# Substitutions in a minibinder against a Kineosporia universal stress protein

The target was a universal stress protein from an unclassified Kineosporia.

Target sequence: MSENAAVRPVTTSIVVVGVDDTESSRRALAWAAQEAVRRGATLQVVTAWTWDAAEGAPLAAVDPGTLMEIAEETQSKAVDEIVGAMAEPPVVAREVVRATAAEALVEASRHADLVVVGTHGRGPVRSVLLGSVSQSVIKHSECPVVVMPPVHSHESRSEDVALSEG

Starting binder sequence: EIRARLLPGGILQITIYDDGIHLELYIPLRRLRRRPTSFSFRSVDDDGREKTFTLRVAALDDDDDDTLTYAVIVEAQ

The two are predicted to dock like this:
Amino acid sequence: MSENAAVRPVTTSIVVVGVDDTESSRRALAWAAQEAVRRGATLQVVTAWTWDAAEGAPLAAVDPGTLMEIAEETQSKAVDEIVGAMAEPPVVAREVVRATAAEALVEASRHADLVVVGTHGRGPVRSVLLGSVSQSVIKHSECPVVVMPPVHSHESRSEDVALSEG
Amino acid sequence: EIRARLLPGGILQITIYDDGIHLELYIPLRRLRRRPTSFSFRSVDDDGREKTFTLRVAALDDDDDDTLTYAVIVEAQ
């Protein structure tokens, strides 16, 4: 079980969810919180922020401390509204991380049973309209990823499960 | 309504459409190579009832270099 290099796996059931200021991430949070309760898992809520000196340094209103506080506020609001409304909420572990959202979520996937993300796309008819974060997480995650697609349209297709068709 | 697809990069996509439930699950195959896996997840349908989906995925043939066949069984309650 032990690996080299200070890796110490802990048998903890963890559901990770990415949260930002979007409605799809709030739907993802709500779903992940219920799933964590069903599993008896800890809900790890991850919100990422980045500061790039080339992007924001010239303006005095944008500094790393402000960006971190905005991320913390965004996360706290979502968690309070959604998890705080639950009669039996899960155990919540909150993280605000200086990283891209994809980097933070991929790293969290190394120790999680499930990662939940929202999407910024429109209906998944012919092409999947995933945001760049969800696409990167899907590609690099070390655990299964659930994506909460938009629910504006309920067009579903009937189809038997088929795998490996010639 | 349940669909399974194998995507480039070794990702198994499971899509579920059921009475207002739209979920997409992506499973990296490197996780499956070690062992067949089974897990469940839940969602709420249009009537407010919880539905449980149990997924079982197993490799059927691991002989040839570049070809691997998977069986996917998804049960909905």

All structures described here, and all gains, losses and neutral effects, were computed rather than measured.

## L23->M

Of the starting design and its L23->M mutant, the mutant was by far the better predicted binder. On binder strand 3, L23 had only grazed target W31 and the stretch from V146 to P149, whereas M23 packed against W31 and V146. The longer, flexible methionine probably reached this hydrophobic surface more easily. The binder also shifted, gaining a backbone hydrogen bond from its S40 to target W31 and losing the contact of its H22 with target P149. This mutant became the parent, the design on which further substitutions were made.

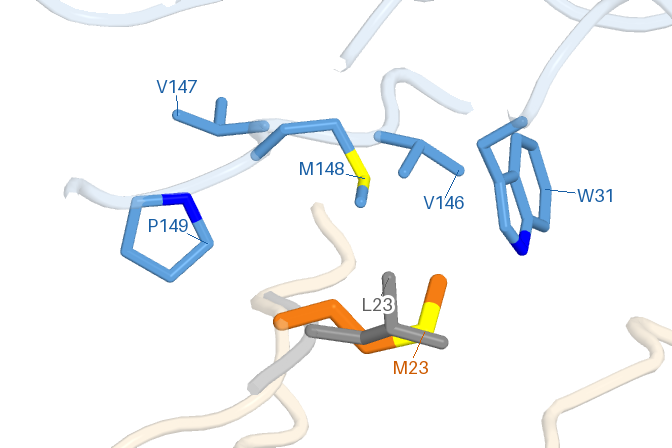
L23->M beside target W31 and V146 to P149, with the old side chain gray, the new one orange and target residues blue. The close-ups each come from a single predicted structure, whose polar contacts are dashed; the text goes by what most predictions agree on, which may be fewer bonds.

## I21->V

The I21->V mutant was expected to bind more tightly than the parent. Both side chains at this binder loop position lay against target R126, S127 and V128, but V21 added a backbone hydrogen bond to target R122. Binder Y17 also gained packing with target R126, and binder H22 a backbone hydrogen bond to target R27. The smaller valine may have let the loop settle closer, and it was carried forward.

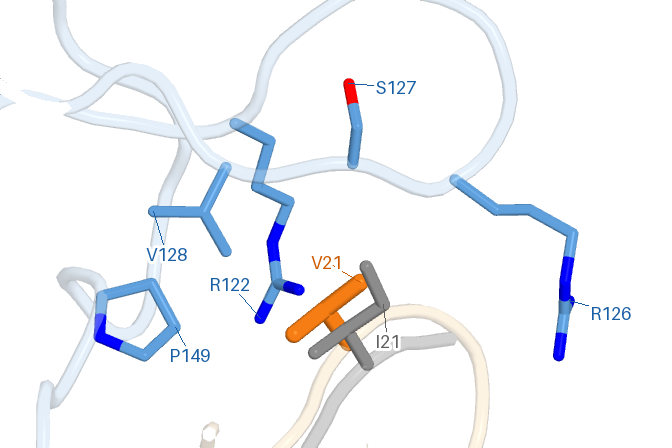
I21->V with target R122, R126, S127, V128 and P149.

## F39->I + Y70->I

F39->I + Y70->I in the binder strengthened predicted binding. On strand 4, I39 kept the phenylalanine's contacts with target L114 and V146 and exchanged P144 for W31. Binder T37 now met target P144, and binder R31 engaged target C143 and the backbone of E142. The recently gained contacts of binder Y17 and V21 disappeared, as did a like-charge approach between binder R3 and target R126.

Position 70, on strand 6, had no lasting target contact in either form. That made I39 the likelier cause, although neither substitution was tested alone. Both entered the parent.

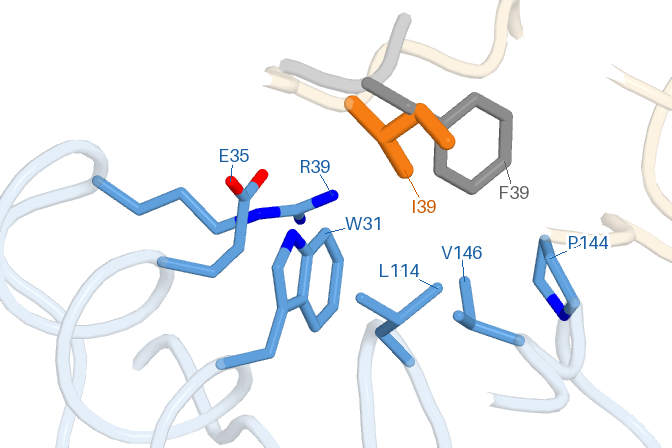
F39->I with target W31, E35, R39, L114, P144 and V146.

## Y26->L

The computed verdict on Y26->L was a large loss. Y26, on binder strand 3, had rested against target I138 and V147 while pairing its backbone with V145. Leucine kept the pairing and the I138 contact but lost V147, suggesting that it was too short to cover the patch spanned by the ring. The binder shifted, and its I39 came away from target V146. The parent was retained.

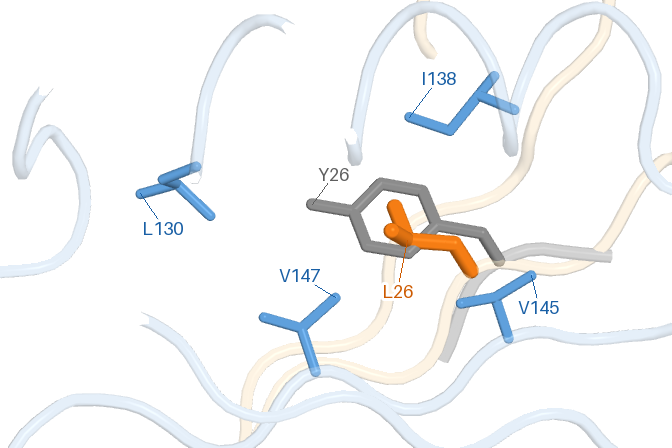
Y26->L with target L130, I138, V145 and V147.

## M23->G

M23->G was a predicted regression from the parent. In that design, binder M23 packed against target W31 and M148, while glycine only brushed V147 and P149. Removing the side chain presumably left hydrophobic surface uncovered and may have loosened the strand. New contacts from binder E24 to target V128 and from binder S40 to target R38 did not compensate, so M23 stayed.

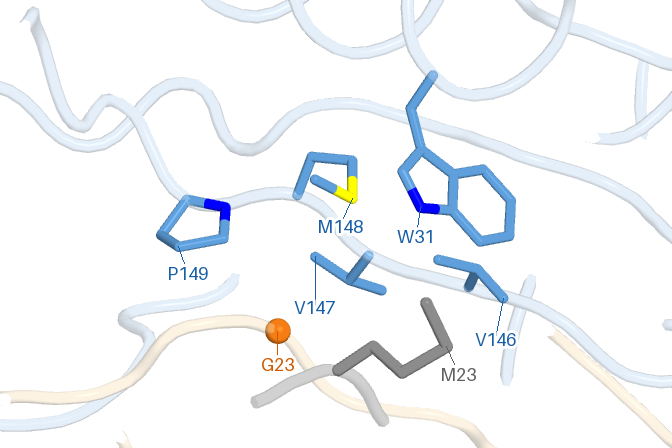
M23->G with target W31 and V146 to P149.

## R30->K

Between the parent and the R30->K mutant, neither stood out as the better predicted binder. R30, on binder helix 1, had hydrogen-bonded to the backbone of target S141, and lysine found no stable partner. Binder V21 meanwhile gained packing with target V128. The lost bond was apparently either minor or offset, and the substitution was not kept.

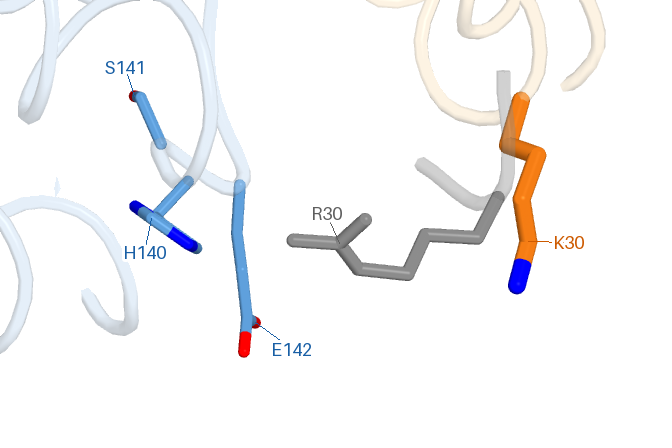
R30->K with target H140, S141 and E142.

## P28->L

The P28->L mutant was expected to bind less tightly than the parent. P28, on binder strand 3, had sat against target C143, whereas leucine merely skimmed S141. Proline's compact ring and restricted backbone may have suited the passage from strand to helix better than a larger, mobile side chain. The parent kept P28.

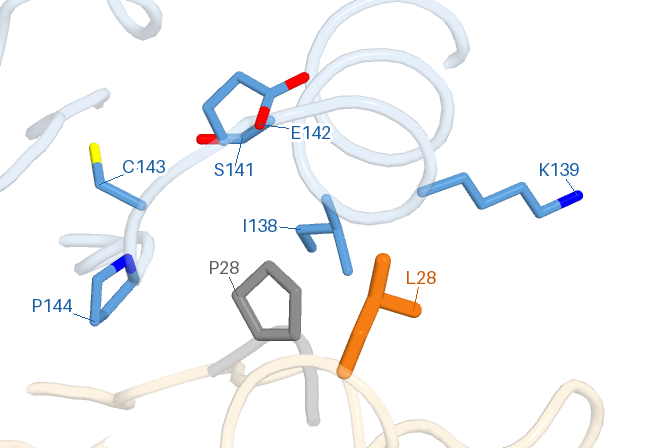
P28->L with target I138, K139 and S141 to P144.

## S40->T

S40->T left modelled binding about where it was. On binder strand 4, threonine preserved serine's backbone hydrogen bonds to target W31 and E35 and its packing against R38, and added hydrogen bonds to E35 and R38. Exposed polar groups already bond with water, which might explain why the additions brought no clear benefit. The parent was unchanged.

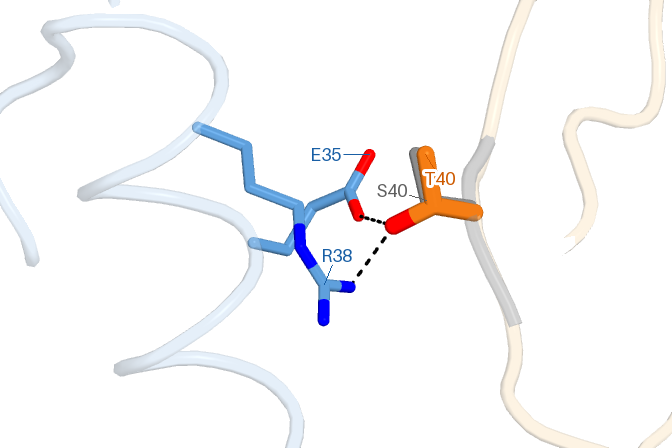
S40->T with target E35 and R38.

## T54->R

The computed verdict on T54->R was a gain. Neither residue, on binder strand 5, touched the target consistently in this comparison, so the contacts did not explain the result. A longer-range electrostatic effect was one possibility. R54 was carried forward.

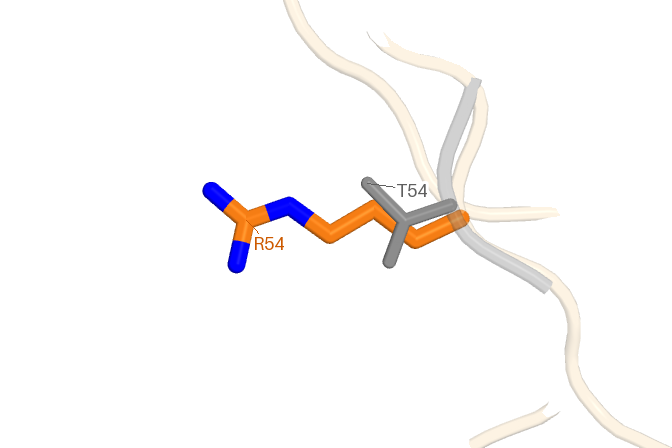
T54->R, with no target residue near enough to be drawn.

## Y26->V

Y26->V was a predicted step back from the parent. Like leucine at this strand 3 position, valine retained the backbone pairing with target V145 and the packing against I138, but missed V147. Valine generally suits strands, so the loss pointed to insufficient side-chain reach. Y26 stayed.

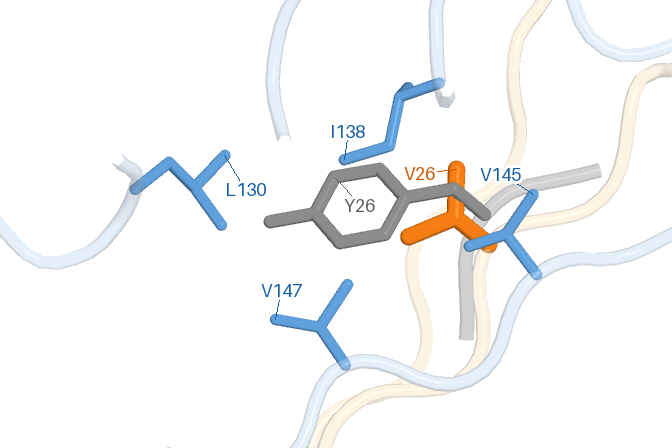
Y26->V with target L130, I138, V145 and V147.

## E1->G + I73->T

Of the parent and the E1->G + I73->T mutant, the better predicted binder was the mutant. Binder positions 1 and 73, on strands 1 and 6, made no persistent target contact before or after. The one new interaction was a hydrogen bond from binder R31 to the backbone of target A112. The effect seemed indirect and could not be assigned to either substitution. Both were kept.

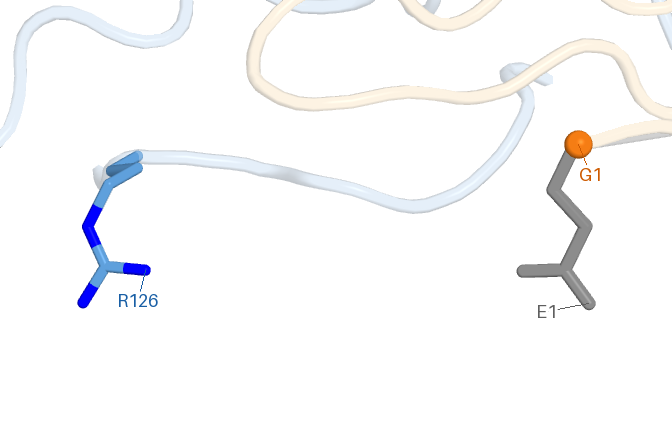
E1->G with target R126.

## F41->Y + K51->R

The F41->Y + K51->R mutant was expected to bind much as the parent did. Binder F41, on strand 4, had touched target W31 in the starting design but no longer held a steady contact, and tyrosine made none either. Position 51, on strand 5, likewise stayed free of the target. Although binder E24 gained packing with target V128, these conservative changes seemed to matter little and were not adopted.

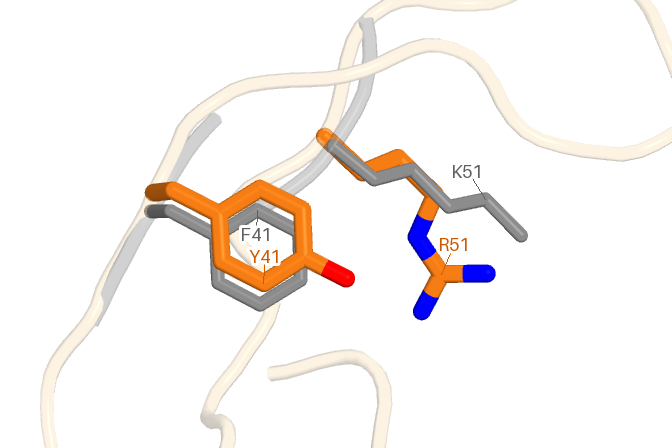
F41->Y + K51->R, with no target residue near enough to be drawn.

## I39->W

I39->W greatly weakened predicted binding. On binder strand 4, isoleucine had bridged target W31, L114 and V146, whereas tryptophan held only W31. Phenylalanine had earlier reached both L114 and V146, so the likely problem was the bulk of the double ring rather than aromatic character. Added contacts from binder H22 to target P149 and from binder E24 to target V128 did not rescue the mutant, and I39 stayed.

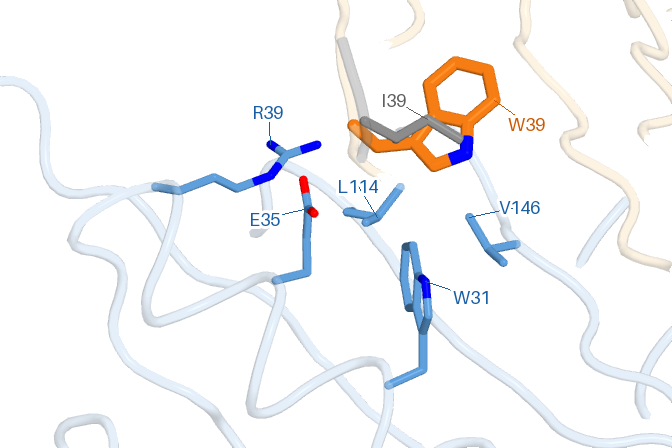
I39->W with target W31, E35, R39, L114 and V146.

## E24->R + Y26->R

For E24->R + Y26->R, the computed verdict was a large loss. Both strand 3 positions kept their backbone pairing, with target V147 and V145 respectively. R26 still touched target I138 but no longer packed against V147, and binder R31 lost its hydrogen bond to target A112 and its salt bridge with D113. Placing a charge on a hydrophobic patch was plausibly costly, but the two substitutions were not separated. Neither was kept.

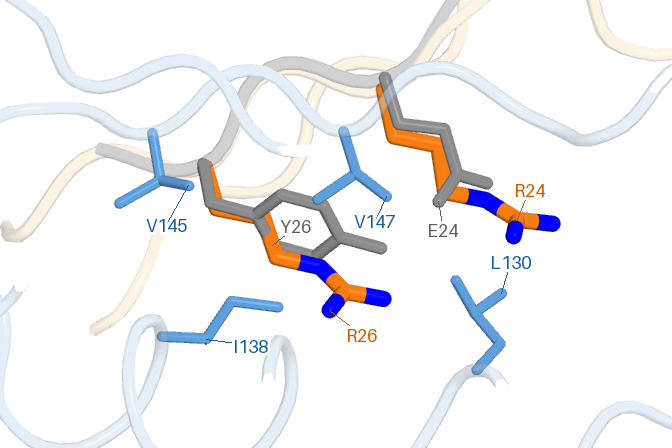
E24->R + Y26->R with target L130, I138, V145 and V147.

## Y26->F + S38->P

Y26->F + S38->P was a large predicted regression from the parent. F26 preserved tyrosine's contacts with target I138, V145 and V147, and P38, on binder strand 4, kept the backbone hydrogen bond to target R39. Only the bond from binder R31 to target A112 was lost, which hardly explained the size of the drop. Proline may have strained the strand, or the tyrosine hydroxyl may have mattered. The pair did not distinguish these possibilities and was not carried forward.

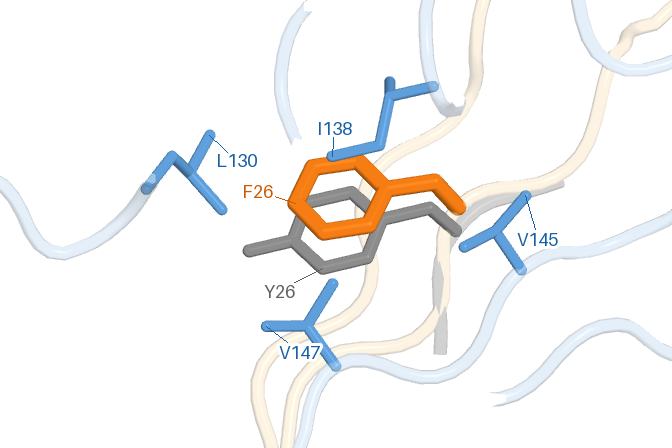
Y26->F with target L130, I138, V145 and V147.

## Final design

The best design overall carried L23->M + I21->V + F39->I + Y70->I + T54->R + E1->G + I73->T. It was predicted to bind far better than the starting design, and its interface was modelled with confidence.

Final binder sequence: GIRARLLPGGILQITIYDDGVHMELYIPLRRLRRRPTSISFRSVDDDGREKTFRLRVAALDDDDDDTLTIAVTVEAQ

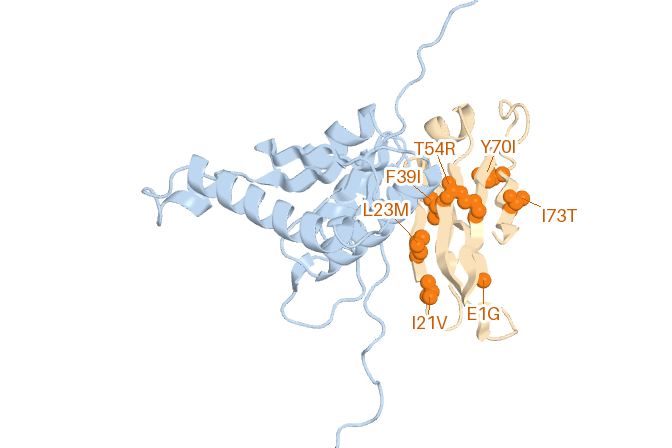
The final complex, with the target pale blue, the binder pale orange and side chains that differ from the start as orange spheres.

## What the target wanted from a binder

The predictions favored a binder strand paired through the backbones of positions 24 and 26 with target V147 and V145, surrounded by fitted hydrophobic side chains. Methionine at 23 reached target W31, V146 and M148, tyrosine at 26 spanned I138 and V147, and isoleucine at 39 bridged W31, L114 and V146. Proline suited position 28 against target C143, and valine was preferred to isoleucine at loop position 21. Binder I11 added packing against target I138, as did binder I27 and T37 against P144.

Polar contacts bordered this core. Binder R31 engaged target A112, D113 and E142, while the backbones of binder S38 and S40 bonded to the target helix bearing W31, E35 and R39. Serine and threonine served about equally at 40. In the final model, binder R54 formed a salt bridge with target E35, though it also lay near the like-charged R39.

The predictions disfavored glycine at 23, smaller aliphatic residues at 26, leucine at 28 and tryptophan at 39. They also went strongly against E24->R + Y26->R and Y26->F + S38->P, each judged only as a pair.